User: The target is an Arf GTPase activating protein from Fungi incertae sedis.

Target sequence: MSTRFQRTADKSLNQKHAKILKTCLDRLENKYCADCKKKDPRWASWNLGIFVCITCSGTHRSMGTHISRVKSVDLDTWTPEQVENMVLWGNTKANLYWEANLENKRPPER

Starting antibody Fv, numbered sequentially along each chain: VH: QVQLQESGPGLVAPSQSLSITCTVSGFSLTSYQVNWVRQPPGKGLEWLGMIFSDGNVNYNSALKSRLSISKDNSKSQVFLKMNSLHTDDTARYYCARVLYLVSDYWGQGTTVTVSS VL: DIVLTQSPASLSASVGETVTITCRASGNIITYLAWYQQKQGKSPQLLVYYADLLEDGVPSRFSGSGSGTQYSLKINSLQPDDFGSYYCQHFYDYPHTFGGGTKLEIK

The two are predicted to dock like this:
Amino acid sequence: MSTRFQRTADKSLNQKHAKILKTCLDRLENKYCADCKKKDPRWASWNLGIFVCITCSGTHRSMGTHISRVKSVDLDTWTPEQVENMVLWGNTKANLYWEANLENKRPPER
Amino acid sequence: QVQLQESGPGLVAPSQSLSITCTVSGFSLTSYQVNWVRQPPGKGLEWLGMIFSDGNVNYNSALKSRLSISKDNSKSQVFLKMNSLHTDDTARYYCARVLYLVSDYWGQGTTVTVSS
Amino acid sequence: DIVLTQSPASLSASVGETVTITCRASGNIITYLAWYQQKQGKSPQLLVYYADLLEDGVPSRFSGSGSGTQYSLKINSLQPDDFGSYYCQHFYDYPHTFGGGTKLEIK
């Protein structure tokens, strides 16, 4: 379990990641679920770099963590690397990559 | 306490190679990316590349043919190698920790002079 | 490659003045921009990330702003310790290029 110092540091990082994730969600491409296009996705597949609605996040969760690793933007804790991946990708870039590589099950190169 | 320290050869002849080691402490190379940046004397900063926690590397395309970045997680070391040196490769070379894609902690840098 | 153009290239100012340094991107970088300060003979230090978020420990007289292709760093009430060079950097696409720098000198 984390120490008191680690929990305090984690809280500060969570505040920073929330601001950065909000910036990501303000991008037009991320205002709609990457899969079904429902407005205002609040979940993410952080290894795929996409924002998805709660329904599609359930589908992603059923695919297994070797394919898609989902988190709630609002309710889960995020690591810096997970946040960085959302910044580097986004729904447009990730969907173009996945459509081009439909037979490839490995995560995209960052 | 996060620290990065570069160690390099100082003086190198043209057409040879340089190797610089960045030794880090206070964080794990399995959790953070590292940037390499150089600065020629009296000039600005030039991004060289970034090595990810998983070992994947993105290079400045202008230098990619001569540049190699690697690391050893167990030794807390990141390596920069540049081949076929020119005199305009004379610069101070920095490594920096990446957090949220920005360089939040920098080493002091090491100067490499490329001269006959 | 996205090019960052900083202006002015150099600037003289007195302690107590307010200055603004600009960074213009050749394409939309959607606030994926950082500002660094480099004092003479020292390593760069992060001041601002994501255009307007102040790094911990940086005085509140520093502020960043901007969107799209236009970004600024403002320094209110200059102190002697603020003189040096300032660089912007984007991380929107590879390579993660820096601006050419702005040298801030004491008048």

Model: All structures and binding effects here are predictions rather than measurements, so they may be mistaken.

User: What does heavy-chain Q33->Y do together with heavy-chain Y100->S?

Model: Predicted affinity decreases sharply. In the parent sequence, heavy-chain Q33 hydrogen bonds to target E84, and heavy-chain Y100 lies against target L13, K16, H17, I20, P80 and V83. The new design cannot be placed reliably. Serine is probably too small to cover that surface, though either mutation could be responsible.

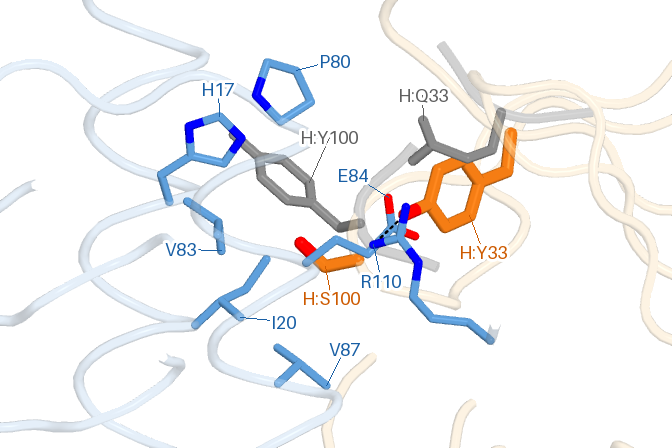
Heavy-chain Y100->S and Q33->Y near target H17, I20 and E84, with old side chains gray, new ones orange and target residues blue. The close-ups each come from a single predicted structure, whose polar contacts are dashed; only those that persist from model to model count as bonds in the text.

User: How about heavy-chain L101->Y?

Model: This design ranks far lower. Heavy-chain L101 touches target E84, V87 and L88, and its backbone hydrogen bonds to E84. The mutant's position on the target is uncertain, but a plausible reading is that this hydrophobic patch fits leucine and cannot accommodate a longer ring with a polar tip.

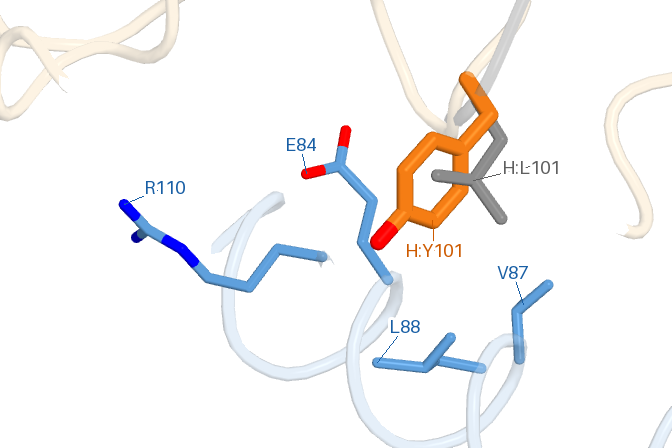
Heavy-chain L101->Y beside target E84, V87 and L88.

User: What about heavy-chain F52->Y with light-chain D56->Y?

Model: Predicted binding is reduced. Heavy-chain F52 rests against target L88 and R110, whereas tyrosine only grazes L88. Light-chain D56 forms a salt bridge with target K16, and its uncharged replacement finds no lasting partner. Either loss could account for the decrease.

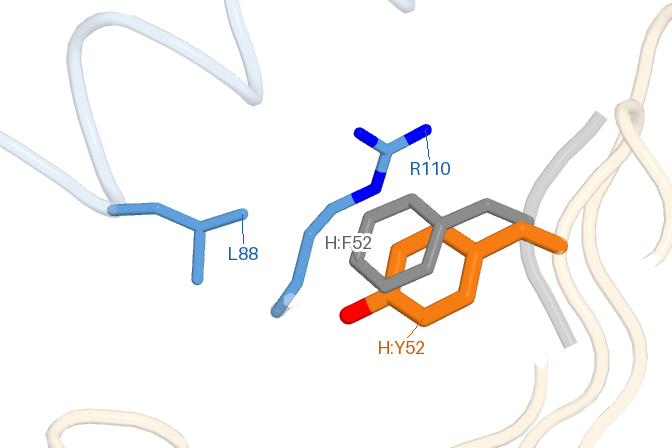
Heavy-chain F52->Y with target L88 and R110.

User: And heavy-chain N56->Q plus light-chain F91->P?

Model: The pair greatly reduces predicted binding. Originally, heavy-chain N56 only brushes target E109 and R110, while light-chain F91 contacts target V87. No dependable complex emerges for the mutant. Proline removes an aromatic ring and may distort light-chain CDR3, but its effect is not isolated.

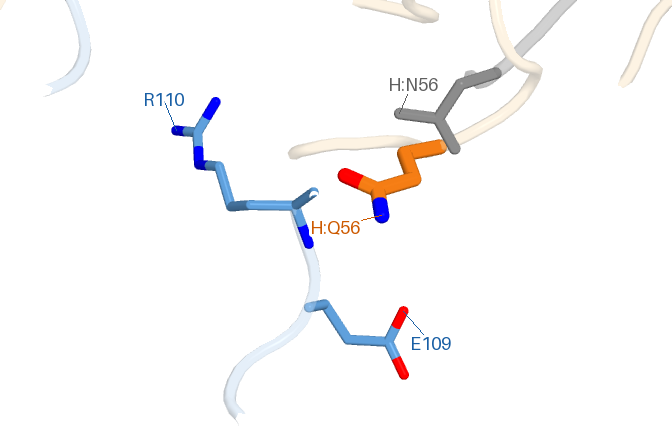
Heavy-chain N56->Q near target E109 and R110.

User: What happens with heavy-chain Y100->I and light-chain Y32->R?

Model: There is a large decrease in predicted affinity, and the binding geometry becomes uncertain. Isoleucine may be a poor substitute for the broad ring of heavy-chain Y100. Light-chain Y32 hydrogen bonds to target R27 and touches target V87, so arginine there could also bring two positive charges together.

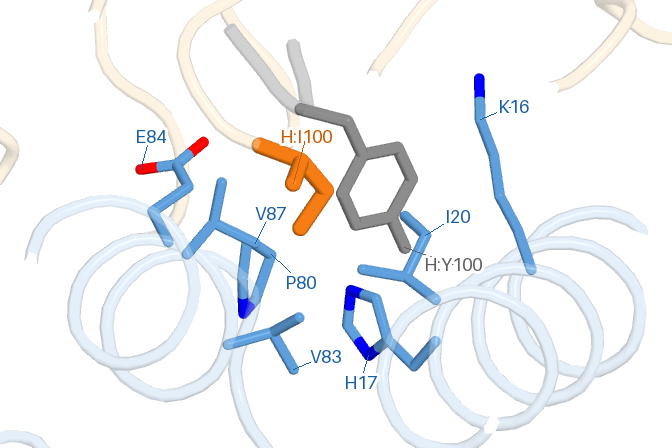
Heavy-chain Y100->I among target K16, H17, I20, P80 and V83.

User: How does heavy-chain S53->T fare with heavy-chain N58->Y?

Model: It ranks lower than the parent sequence. Heavy-chain N58 hardly reaches target R110, whereas tyrosine lies against target E109 and R110 and hydrogen bonds to their backbones. Light-chain Y49 and Y94 also gain contacts with target I20 and R110, respectively. However, the hydrogen bond from heavy-chain S53 to target E81 disappears, as does the salt bridge from light-chain D56 to target K16. The gains apparently fail to compensate.

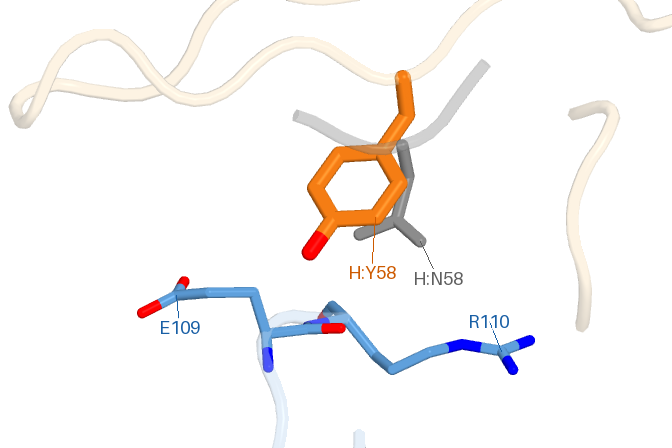
Heavy-chain N58->Y alongside target E109 and R110.

User: What of heavy-chain S53->D with light-chain Y50->N?

Model: Predicted binding is much reduced, with no trustworthy placement of the antibody. Heavy-chain S53 hydrogen bonds to target E81, which an aspartate might repel. Light-chain Y50 covers target I20 and V87, hydrophobic residues that a small polar asparagine would probably cover poorly.

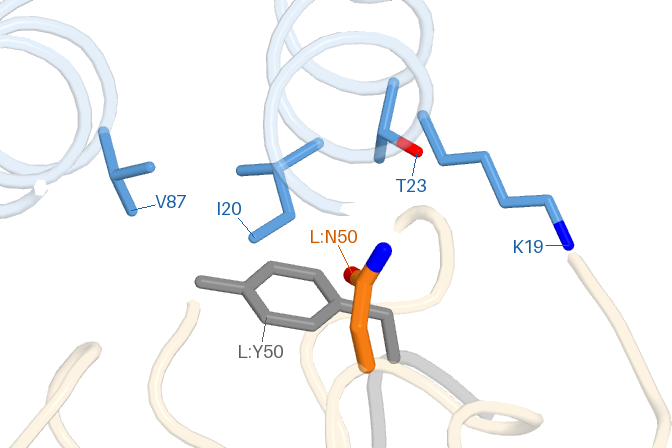
Light-chain Y50->N near target K19, I20, T23 and V87.

User: And light-chain Y50->V with heavy-chain N56->R?

Model: Predicted affinity decreases. The valine keeps contact with target I20 but loses V87, and the arginine gives up asparagine's faint contact with target E109 and R110. The links from light-chain Y32 to target R27 and from light-chain D56 to target K16 also vanish. A smaller side chain may loosen the light chain's fit, although the arginine could contribute.

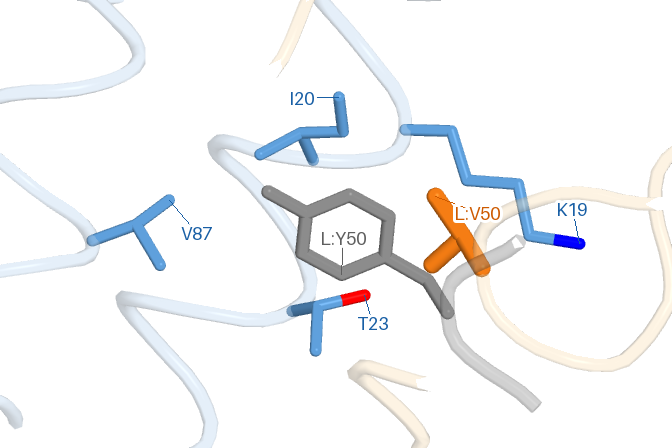
Light-chain Y50->V with target I20, T23 and V87.

User: What does heavy-chain Y100->M do alone?

Model: It ranks far lower. The tyrosine spans target residues from L13 to I20, plus P80 and V83, and hydrogen bonds to the L13 backbone. With methionine, the complex is too uncertain to describe. This single mutation suggests that hydrophobicity alone is insufficient here.

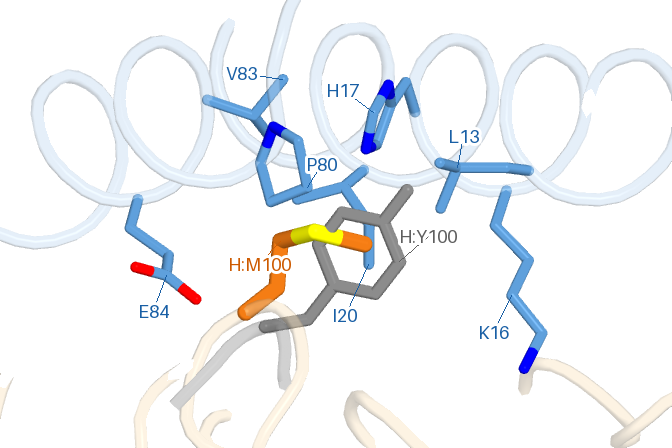
Heavy-chain Y100->M amid target L13, H17, I20, P80 and V83.

User: And heavy-chain N56->H?

Model: Predicted binding is essentially unchanged, so the starting antibody remains the parent sequence. Asparagine only skims target E109 and R110, and histidine makes no persistent contact. There seems to be little to lose at this edge.

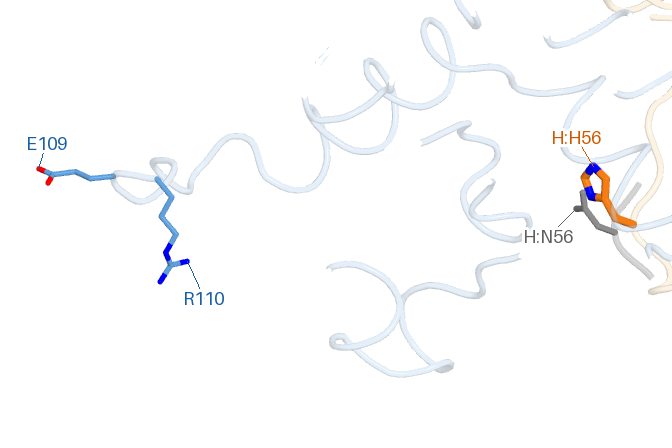
Heavy-chain N56->H beside target E109 and R110.

User: What about heavy-chain D54->G with light-chain T31->E?

Model: Predicted affinity increases greatly, and this design becomes the parent sequence. Light-chain T31 scarcely reaches target T23, while glutamate forms a salt bridge with target K19. Glycine gives up the salt bridge from heavy-chain D54 to target R110.

Other contacts adjust too. Light-chain I30 gains target D26, light-chain Y32 gains target T23, and heavy-chain Y100 switches its hydrogen bond from the target's L13 backbone to H17. Heavy-chain S53 loses its bond to target E81, and heavy-chain L99 leaves target P80. The antibody may settle better along the helix bearing target K19, but neither mutation can take sole credit.

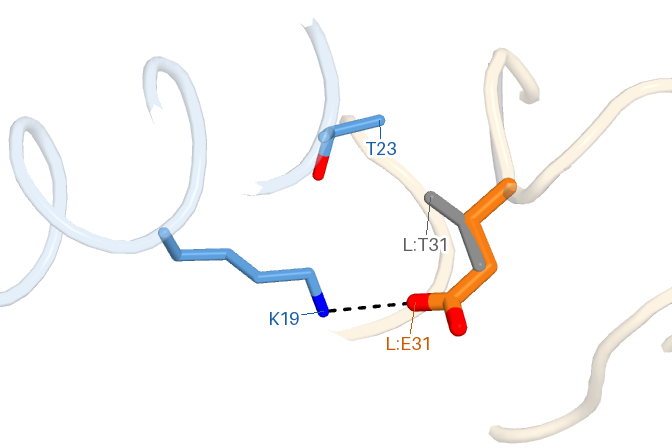
Light-chain T31->E near target K19 and T23, with the old binder superimposed on the new pose.

User: How does heavy-chain L99->T compare with that parent sequence?

Model: Predicted binding is improved, and the mutation is carried forward. Leucine and threonine both make only marginal contact with target E84, so the contacts do not explain the gain.

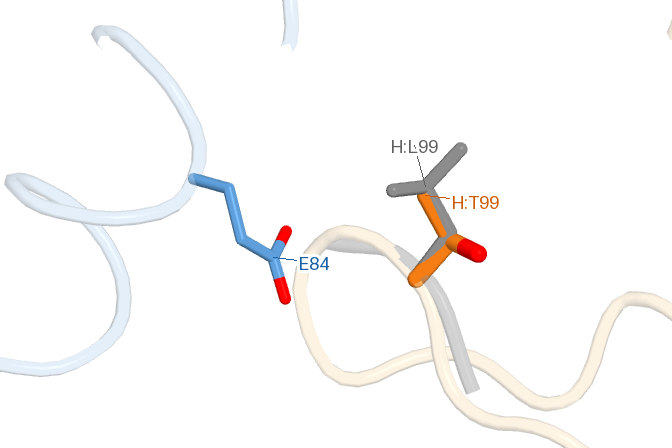
Heavy-chain L99->T next to target E84.

User: What does light-chain L54->M do?

Model: The design ranks about the same, and leucine stays. Both residues hydrogen bond to target K16 through their backbone, which probably explains why the side-chain swap matters little.

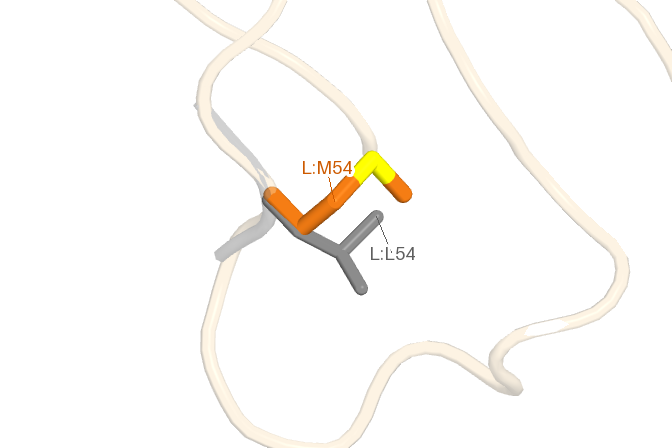
Light-chain L54->M, with no target residue near enough to draw.

User: And heavy-chain Y100->F?

Model: Predicted affinity holds roughly steady, and the parent sequence keeps tyrosine. Phenylalanine loses the hydrogen bond to target H17 but retains contact with target I20, V83 and E84, adds P80, and preserves the backbone hydrogen bond to E84. Given the serine, isoleucine and methionine designs, the aromatic ring appears more important than its hydroxyl, although those came from an earlier parent sequence.

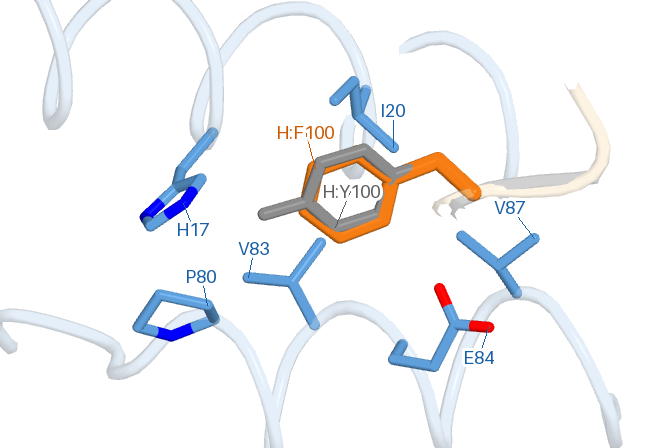
Heavy-chain Y100->F among target H17, I20, P80, V83 and E84.

User: What happens with heavy-chain Q33->W?

Model: This reduces predicted binding. Glutamine hydrogen bonds to target E84 and touches target L88, while tryptophan keeps only the latter contact. Heavy-chain L101 also loses target L88, though heavy-chain Y100 gains packing against target H17. The bulky ring probably sacrifices a useful polar bond and disturbs its neighbors.

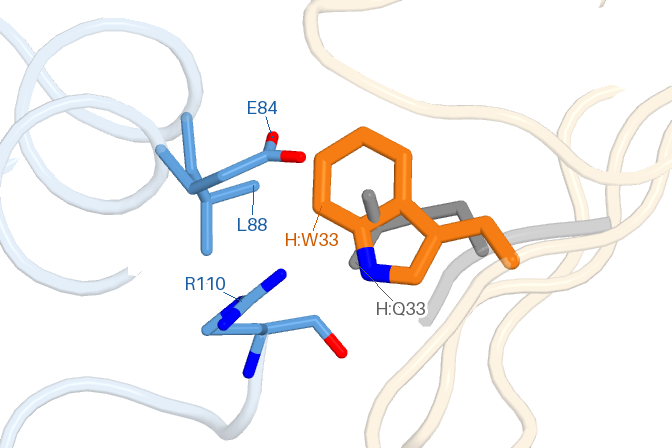
Heavy-chain Q33->W near target E84, L88 and R110.

User: How about light-chain E31->S?

Model: Predicted binding is about unchanged, and glutamate is retained. Serine loses the salt bridge to target K19 and only grazes target T23. That bridge therefore seems dispensable, and the earlier large gain may owe more to heavy-chain D54->G or to removing light-chain T31.

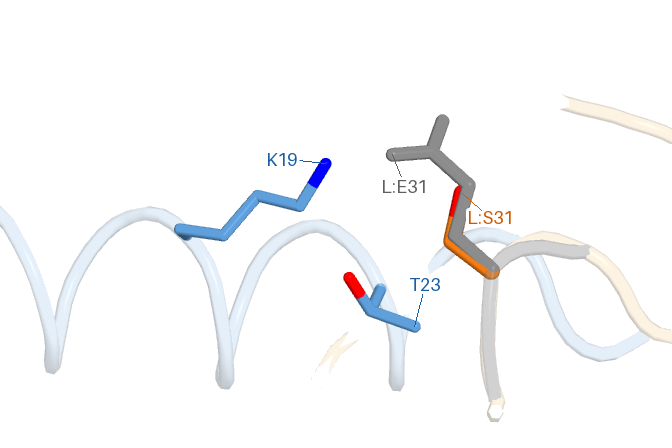
Light-chain E31->S beside target K19 and T23.

User: What does heavy-chain Q33->R do with light-chain D56->N?

Model: The design ranks far lower. Arginine replaces glutamine's contacts with salt bridges to target E81 and E84 and a hydrogen bond to target N85. Asparagine trades the salt bridge to target K16 for a hydrogen bond to target S12.

The antibody also shifts. Heavy-chain F52 and N56 meet target E109, and heavy-chain S53 regains target E81. Meanwhile, heavy-chain Y100 loses packing against target E84, light-chain I30 leaves target D26, and light-chain E31 leaves target K19. The new charge pairs may come at the expense of the overall fit.

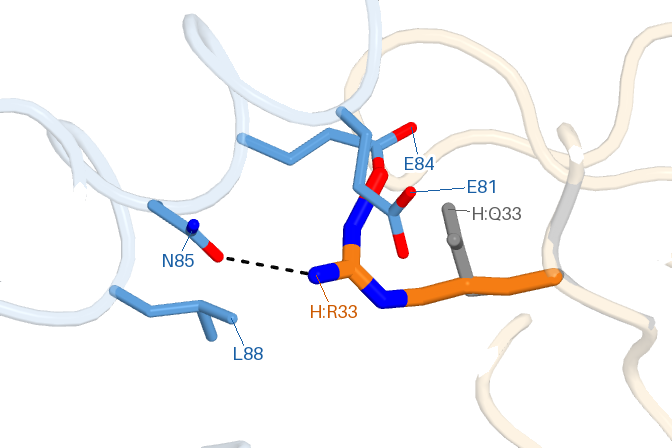
Heavy-chain Q33->R with target E81, E84, N85 and L88, the old binder overlaid on the new pose.

User: Which design ranks highest overall?

Model: The one carrying heavy-chain D54->G, heavy-chain L99->T and light-chain T31->E. Its predicted binding is far better than the starting antibody's, and its interface is modelled with confidence.

Final sequence: VH: QVQLQESGPGLVAPSQSLSITCTVSGFSLTSYQVNWVRQPPGKGLEWLGMIFSGGNVNYNSALKSRLSISKDNSKSQVFLKMNSLHTDDTARYYCARVTYLVSDYWGQGTTVTVSS VL: DIVLTQSPASLSASVGETVTITCRASGNIIEYLAWYQQKQGKSPQLLVYYADLLEDGVPSRFSGSGSGTQYSLKINSLQPDDFGSYYCQHFYDYPHTFGGGTKLEIK

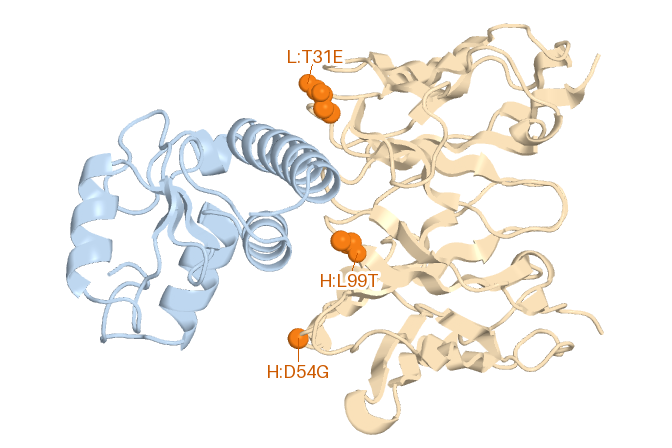
The whole final complex, with the target pale blue, the binder pale orange and side chains that differ from the start as orange spheres.

User: What does this target want from a binder?

Model: The predictions favor covering the hydrophobic surface of its helices. That means an aromatic ring at heavy-chain 100 against target I20 and V83, leucine at heavy-chain 101 against target V87 and L88, and a neutral hydrogen-bond donor, glutamine, at heavy-chain 33 for target E84. Tyrosines at light-chain 32 and 50 also appear useful around target I20, T23 and R27, though that evidence comes from paired mutations.

Around this core, acidic light-chain residues meet the target's positive charges: D56 pairs with target K16, E31 and D52 with target K19, and D93 with target R27. Every design seen to lose the K16 bridge ranks lower, always alongside other changes, whereas serine serves about as well as glutamate at light-chain 31. The favored design also has glycine at heavy-chain 54 and threonine at heavy-chain 99, neither making substantial contact.

The predictions argue against nonaromatic residues at heavy-chain 100, tyrosine at heavy-chain 101, bulky residues at heavy-chain 33, and new contacts gained at the cost of the existing fit.